A nanobody against the CRISPR-associated protein Csx16

The nanobody covered a surface of Csx16, from Pseudomonadota, made up of a strand near the C-terminus, a second strand, and nearby helices and loops. All structures and binding outcomes here came from computation, and none was measured.

Target sequence: MTVWFVSRHEGALAWIRQQPQWRIDRFVAHLDINEIAAGDTVLGTLPVHLAAQVCEKGAAFYFLQIQQPQERRGSEYSADEMAQIGARLQRFDVREISDE

Starting nanobody: ELQLVESGGGLVQAGGSLTVSCAASGFTISDYLMGWSRQAPGKERELVAGIDSGGYILYADTVKGRFTISRDNAKNTLYLQMNSLKPEDTAMYYCARIVISTLNFIAHIYWGQGTQVTVSG

This is the structural model for those sequences.
Amino acid sequence: MTVWFVSRHEGALAWIRQQPQWRIDRFVAHLDINEIAAGDTVLGTLPVHLAAQVCEKGAAFYFLQIQQPQERRGSEYSADEMAQIGARLQRFDVREISDE
Amino acid sequence: ELQLVESGGGLVQAGGSLTVSCAASGFTISDYLMGWSRQAPGKERELVAGIDSGGYILYADTVKGRFTISRDNAKNTLYLQMNSLKPEDTAMYYCARIVISTLNFIAHIYWGQGTQVTVSG
């Protein structure tokens, strides 16, 4: 079972290394969905459609999210800013809806 | 200009159900990732459900199977149907326009005033 951290953001990469509860096996800038197996754990940031594919494969998916004052929404963050704004990983189930 | 107005909150007994609604104006909700977040006293705001423009839905594990997010594009309105409510679901519930940034963080961009949901028992 492999624990993946997916991010291109230097602050997020530094932030996750400061989280003692997580041991990351692979750091990648892009997720290759073909490398993900059932029972893997994928942390970080993905487009929603890829997050859905992770869940479909039977892997756990955790989104990196932030708590920020409204005036700073959409800003890029340093590693120190990530800690200050309460960055956290939260597990989600992501699914595609059948649309018409 | 941009407005999100939540309604439908209230007091409910554990095991009960409640639907909250969010009327949006100033933008088209089907073009964005929209979500419901909640904040209990003394806790950080957490996303519990999201629905995006591409037909994907997200549920936090804590509400999966109990909560259903949906939208009515003709009314520009977002809904959260909450079933099997627990005291732990007590919180202010906010409708939000959410972005996954170019660095793929989830961030709340706009949110309403919230509607209080209180689960007793």

Residues are numbered sequentially along each chain, without an antibody numbering scheme. At the start, the binder's CDR2 lay along target Asp93 to Ile97, while CDR3 reached target His9, Thr45 and Phe63 to Ile66. Each variant was built on and compared with the best design so far, called the reference.

1. The binder bearing serine in place of Gly55, in CDR2, was predicted to outperform the starting design. Both residues made a main-chain hydrogen bond with target Ile97. Binder Asp52 gained contact with target Val48, while binder Ile51 and Leu103 left target Ile97 and Glu76, respectively. These shifts did not clearly explain the gain. The variant became the reference.

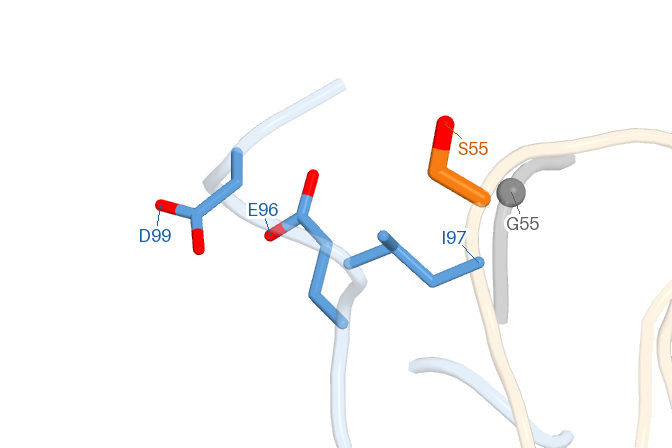
Serine in place of Gly55 near target Glu96, Ile97 and Asp99, with the old residue gray, the new one orange and the target blue. In every panel, a dashed line is a polar contact in that particular model; the text follows the consensus of the predictions, so the two can differ.

2. Leucine in place of both Asp52 and Ile57, with alanine in place of Tyr59, was expected to leave binding as it was. These CDR2 positions kept their contact with target Val48 and their main-chain hydrogen bonds with target Arg95 and Asp93. Such bonds need no particular side chain, which may explain the tolerance. The reference stood.

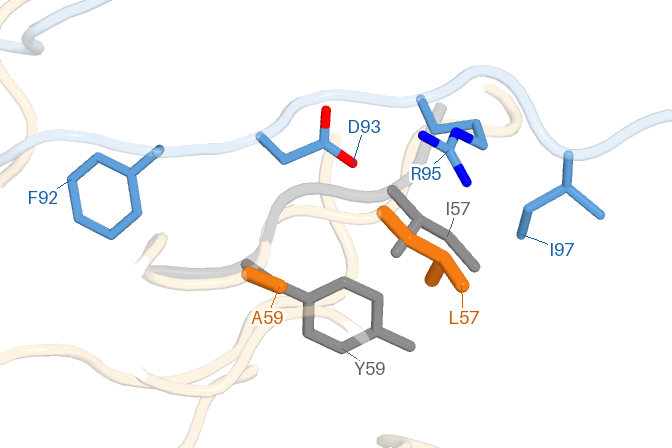
Leucine in place of Ile57 and alanine in place of Tyr59, beside target Phe92, Asp93, Arg95 and Ile97.

3. Putting asparagine in place of Ser55, phenylalanine in place of Leu103 and methionine in place of Phe105 left the modelled grip unchanged. Asn55 added packing against target Ile97. In CDR3, Phe103 lost target His9, and Met105 traded a largely hydrophobic patch (target His9, Leu64, Ile66, Tyr77 and Met82) for Thr45. Why these losses cost nothing overall was unclear. The swaps were not kept.

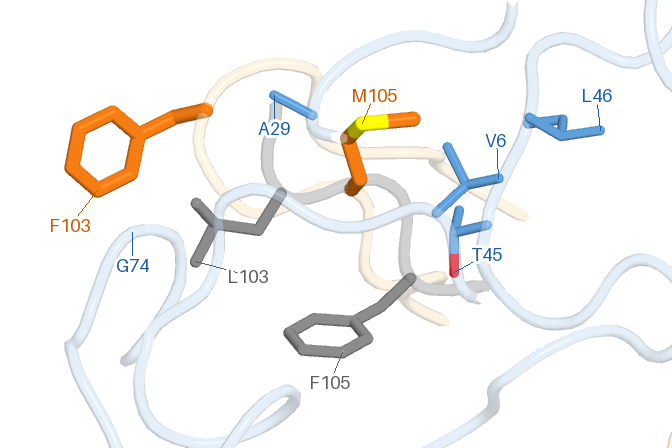
Methionine in place of Phe105 and phenylalanine in place of Leu103 near target Thr45, Leu46 and Gly74, with the old binder laid onto the new pose.

4. With aspartate in place of Asn104, in CDR3, predicted affinity held steady. The similarly shaped aspartate kept a backbone hydrogen bond to target Thr45, though it no longer packed there. Shape may have mattered more than charge. The reference retained asparagine.

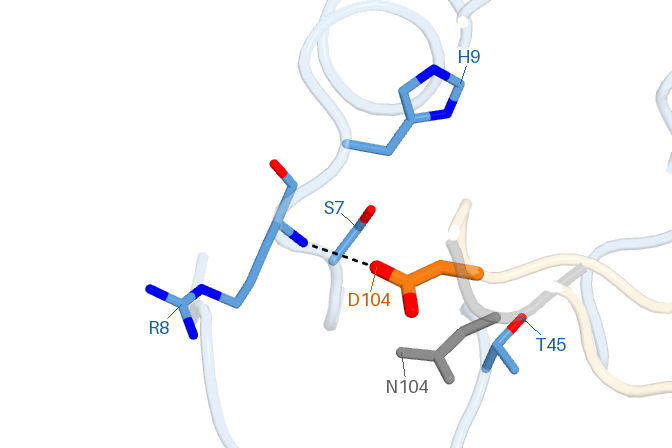
Aspartate in place of Asn104, near target Arg8, His9 and Thr45.

5. The binder bearing glycine in place of both Ser55 and Ile106, arginine in place of Tyr56 and aspartate in place of Asn104 fell far below the reference in the predictions. Arg56 formed a salt bridge with target Glu96 but lost target Ala52. Binder positions 55 and 104 lost their hydrogen bonds to target Ile97 and Thr45, and Gly106 gave up target Phe63 and Gln65. No single swap could be blamed, and all were dropped.

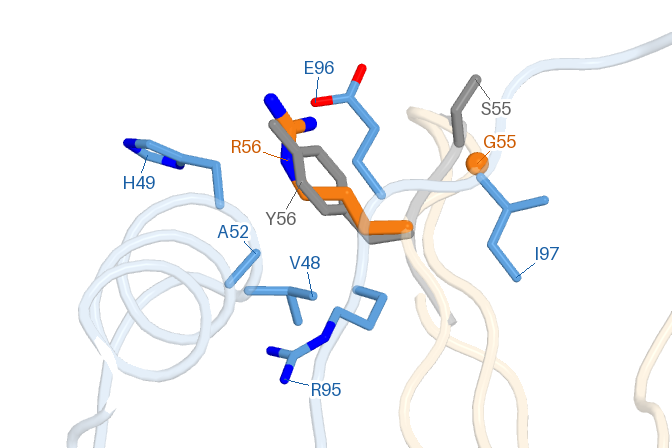
Arginine in place of Tyr56 and glycine in place of Ser55, near target Val48, His49, Ala52, Glu96 and Ile97.

6. Valine in place of Tyr56, tyrosine in place of Phe105 and phenylalanine in place of His108 were together expected to weaken binding. The short valine no longer reached target His49 and Ala52. Tyr105 held only target Ile66 and Tyr77, and position 108 still only grazed the target. Thinner packing in both loops was a plausible cause, and the reference stood.

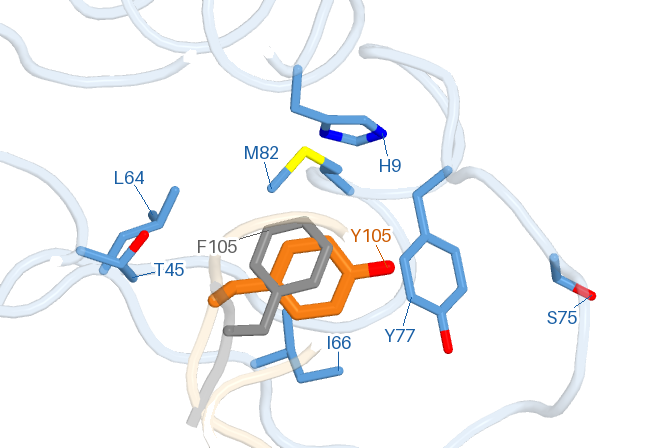
Tyrosine in place of Phe105, among target His9, Leu64, Ile66, Tyr77 and Met82.

7. Introducing histidine in place of Ile109 left the computed grip unchanged. Either side chain at this CDR3 position merely brushed target Gln70, so there was probably little to gain or lose. The swap was not adopted.

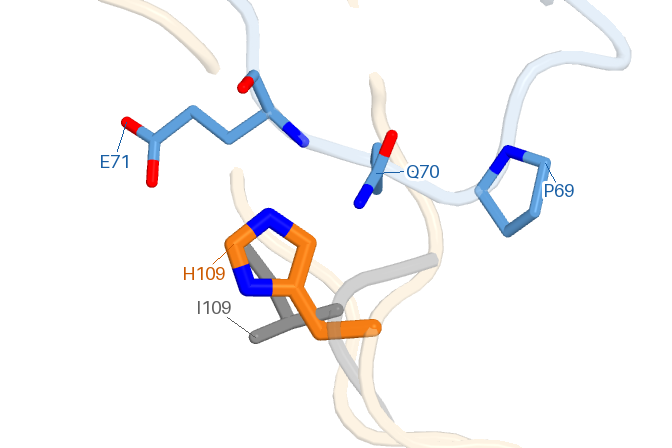
Histidine in place of Ile109, near target Pro69, Gln70 and Glu71.

8. For the variant with serine in place of Leu103, predicted affinity stayed about level. Leucine had rested against target His9, whereas the small, polar serine found no lasting contact, suggesting that this packing contributed little. The reference kept leucine.

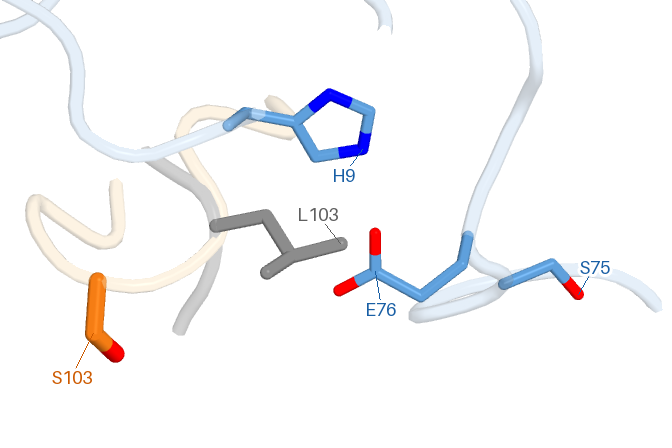
Serine in place of Leu103, near target His9, Ser75 and Glu76.

9. The binder bearing valine in place of Ile57, leucine in place of Phe105 and glycine in place of Ile106 was predicted to outperform the reference. Val57 added packing against target Arg95, and Leu105 kept the hydrophobic patch apart from target His9. Gly106 exchanged packing against target Phe63 and Gln65 for a main-chain hydrogen bond with Ile66. Binder Leu33 also reached target Val48, and binder His108 hydrogen-bonded to target Gln65. CDR3 may have settled more favorably, but no swap was isolated. All three were carried forward.

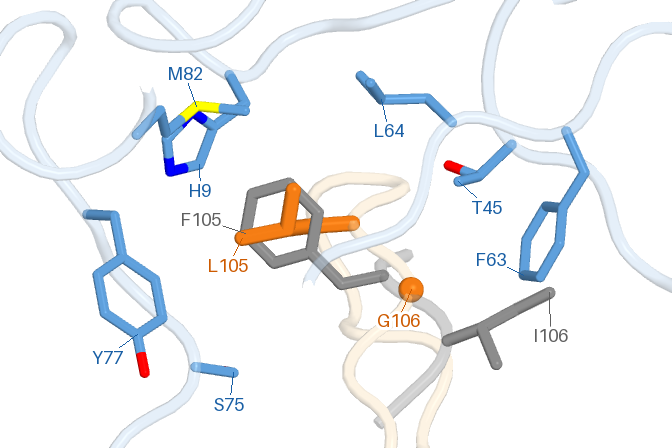
Leucine in place of Phe105 and glycine in place of Ile106, near target His9, Phe63, Leu64, Tyr77 and Met82.

10. Aspartate in place of Leu58, leucine in place of Tyr59 and glutamate in place of Tyr110 were expected to weaken binding greatly. The variant could not be placed reliably on the target. Leu58 had lain against target Phe92 and Val94, Tyr59 had paired with target Asp93, and Tyr110 had hardly made contact. A charge facing the nonpolar Phe92 and Val94 was a likely but unproven cause. The swaps were discarded.

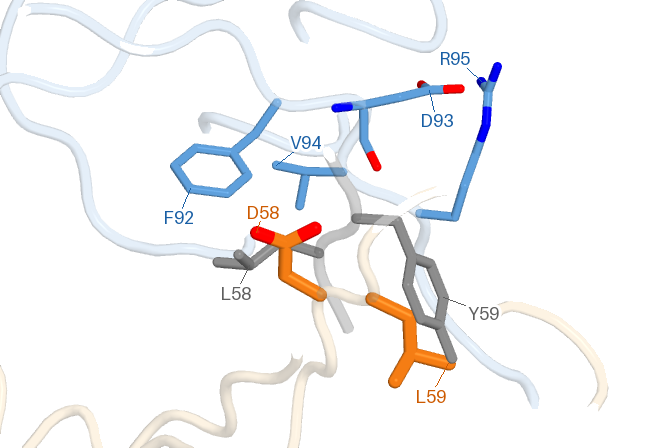
Aspartate in place of Leu58 and leucine in place of Tyr59, with target Phe92 to Arg95.

11. Putting threonine in place of Asn104 sharply loosened the modelled grip. The backbone hydrogen bond to target Thr45 disappeared, as did the bond between binder Gly106 and target Ile66. Threonine branches next to the backbone, unlike asparagine or aspartate, and may have distorted CDR3. Asparagine stayed.

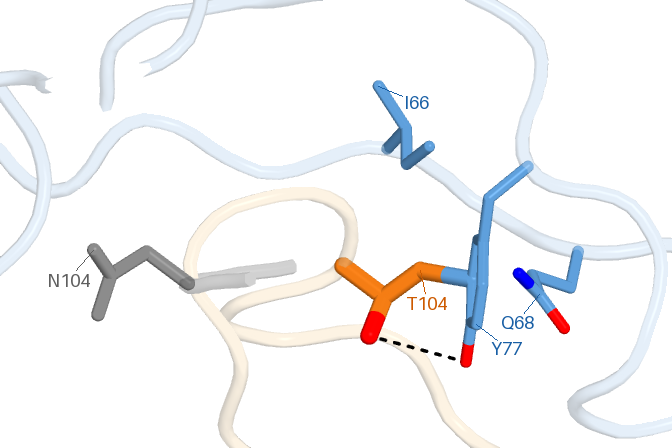
Threonine in place of Asn104 near target Ile66, Gln68 and Tyr77, with the old binder laid onto the new pose.

12. With phenylalanine in place of Ile29, methionine in place of Leu58, alanine in place of Leu103 and proline in place of Leu105, predicted affinity improved. The longer Met58 reached target Phe63 as well as Phe92 and Val94. Pro105 kept target Tyr77 and Met82 and exchanged Leu64 and Ile66 for His9. Ala103 shed its packing, and position 29, in CDR1, had no stable contact before or after. Binder Glu44 gained a salt bridge with target Arg88. Methionine's reach may have helped, but the swaps were tested and carried forward as a group.

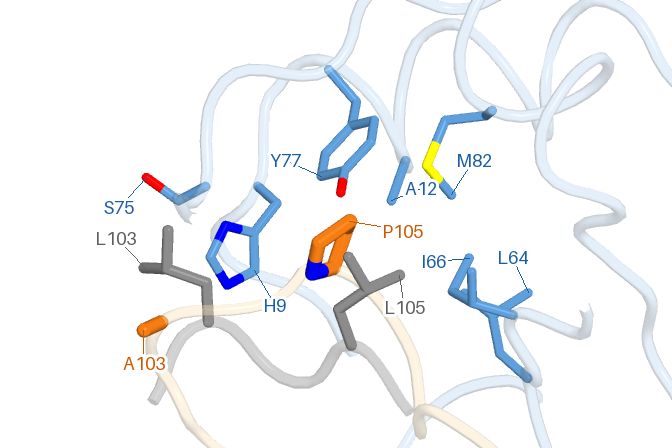
Proline in place of Leu105 and alanine in place of Leu103, near target His9, Ser75, Tyr77 and Met82.

13. The binder bearing phenylalanine in place of Tyr56, valine in place of Thr102, leucine in place of Ile109 and lysine in place of Tyr110 was predicted to perform like the reference. Phe56 and Val102 preserved the earlier contacts, suggesting that neither hydroxyl was needed. Leu109 traded a main-chain bond with target Ile66 for packing against Gln65, and Lys110 lost target Pro69. The reference stood.

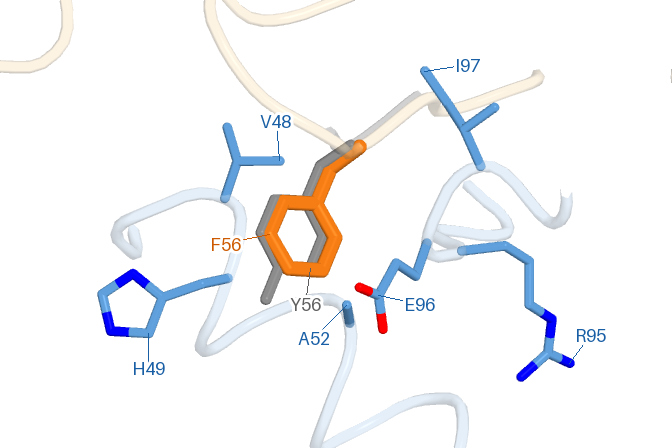
Phenylalanine in place of Tyr56, near target Val48, His49, Ala52 and Glu96.

14. Glutamine in place of Tyr56 was expected to leave binding much the same. It lost target Ala52 but still lay against Val48, His49 and Glu96, so an aromatic ring appeared dispensable here. Tyrosine was retained.

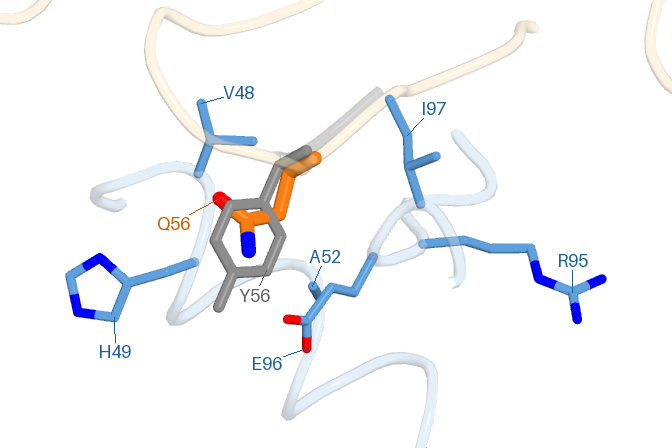
Glutamine in place of Tyr56, near target Val48, His49, Ala52 and Glu96.

15. Introducing isoleucine in place of Tyr56, Val57 and Gly106, with leucine in place of Met58, loosened the predicted grip. Ile56 lost target Ala52, Ile57 changed no contacts, and Leu58 held only target Val94. Ile106 gained packing against target His9, Gln65, Ile66 and Met82, but binder Leu47 left target Phe63 and Gln65. Losses around the target's aromatic residues may have outweighed the gains. None of the swaps was kept.

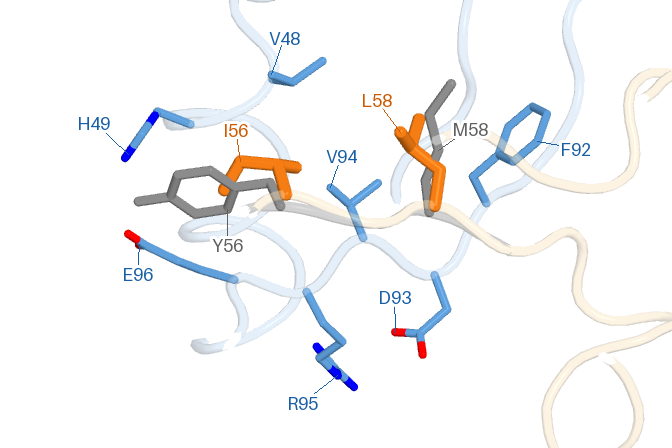
Isoleucine in place of Tyr56 and leucine in place of Met58, near target Val48, His49, Phe92 and Val94.

16. For the variant with valine in place of Met58, computed affinity declined steeply. No dependable bound arrangement emerged. Valine is hydrophobic too, but was probably too short to cover target Phe63, Phe92 and Val94 as methionine had. The reference stood.

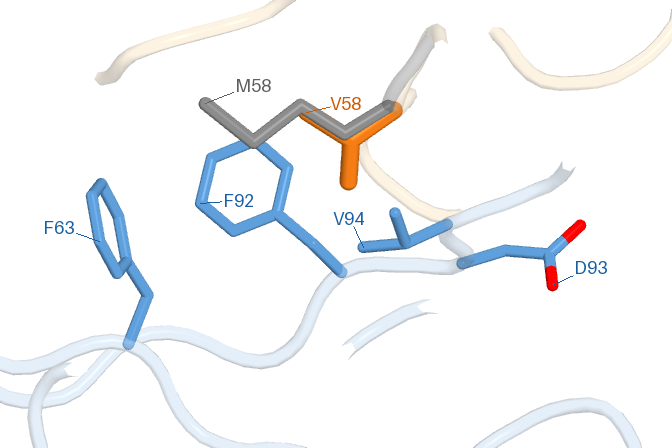
Valine in place of Met58 near target Phe63, Phe92 and Val94, with the variant laid onto the earlier design's pose.

The best design was variant 12, which was predicted to bind far better than the start and had a confidently modelled interface. It differed from the start by Phe29, Ser55, Val57, Met58, Ala103, Pro105 and Gly106.

Final nanobody: ELQLVESGGGLVQAGGSLTVSCAASGFTFSDYLMGWSRQAPGKERELVAGIDSGSYVMYADTVKGRFTISRDNAKNTLYLQMNSLKPEDTAMYYCARIVISTANPGAHIYWGQGTQVTVSG

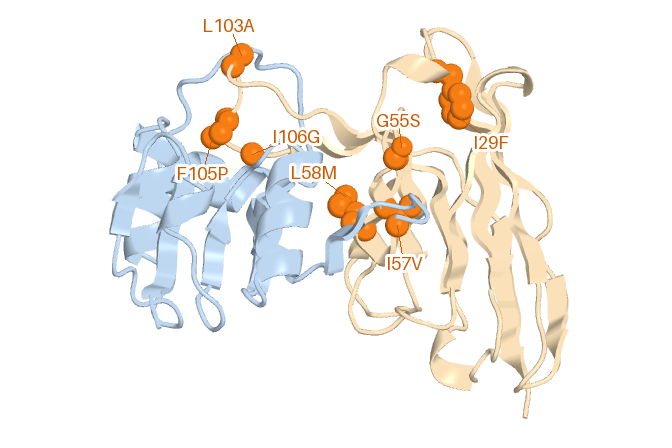
The final complex, with the target pale blue, the binder pale orange and side chains that differ from the start as orange spheres.

The predictions favored a binder that paired its CDR2 backbone at positions 55, 57 and 59 with target Ile97, Arg95 and Asp93. Several side chains were tolerated there, though serine did better than glycine at 55. Binder position 58 called for a hydrophobic side chain with reach, methionine or leucine, facing target Phe63, Phe92 and Val94 alongside framework Leu47. At binder position 56, tyrosine, phenylalanine and glutamine all suited target Val48, His49 and Glu96.

In CDR3, the favored design bonded the backbone of Ala107 and Ile109 to the target strand at Leu64 and Ile66. Binder position 104 accepted asparagine or, as a lone swap, aspartate. Position 105 took varied nonpolar residues, and 103 needed no bulk. The clearest things to avoid were valine at 58 and threonine at 104. Aspartate at 58 and arginine, valine or isoleucine at 56 were also suspect, but appeared only alongside other swaps.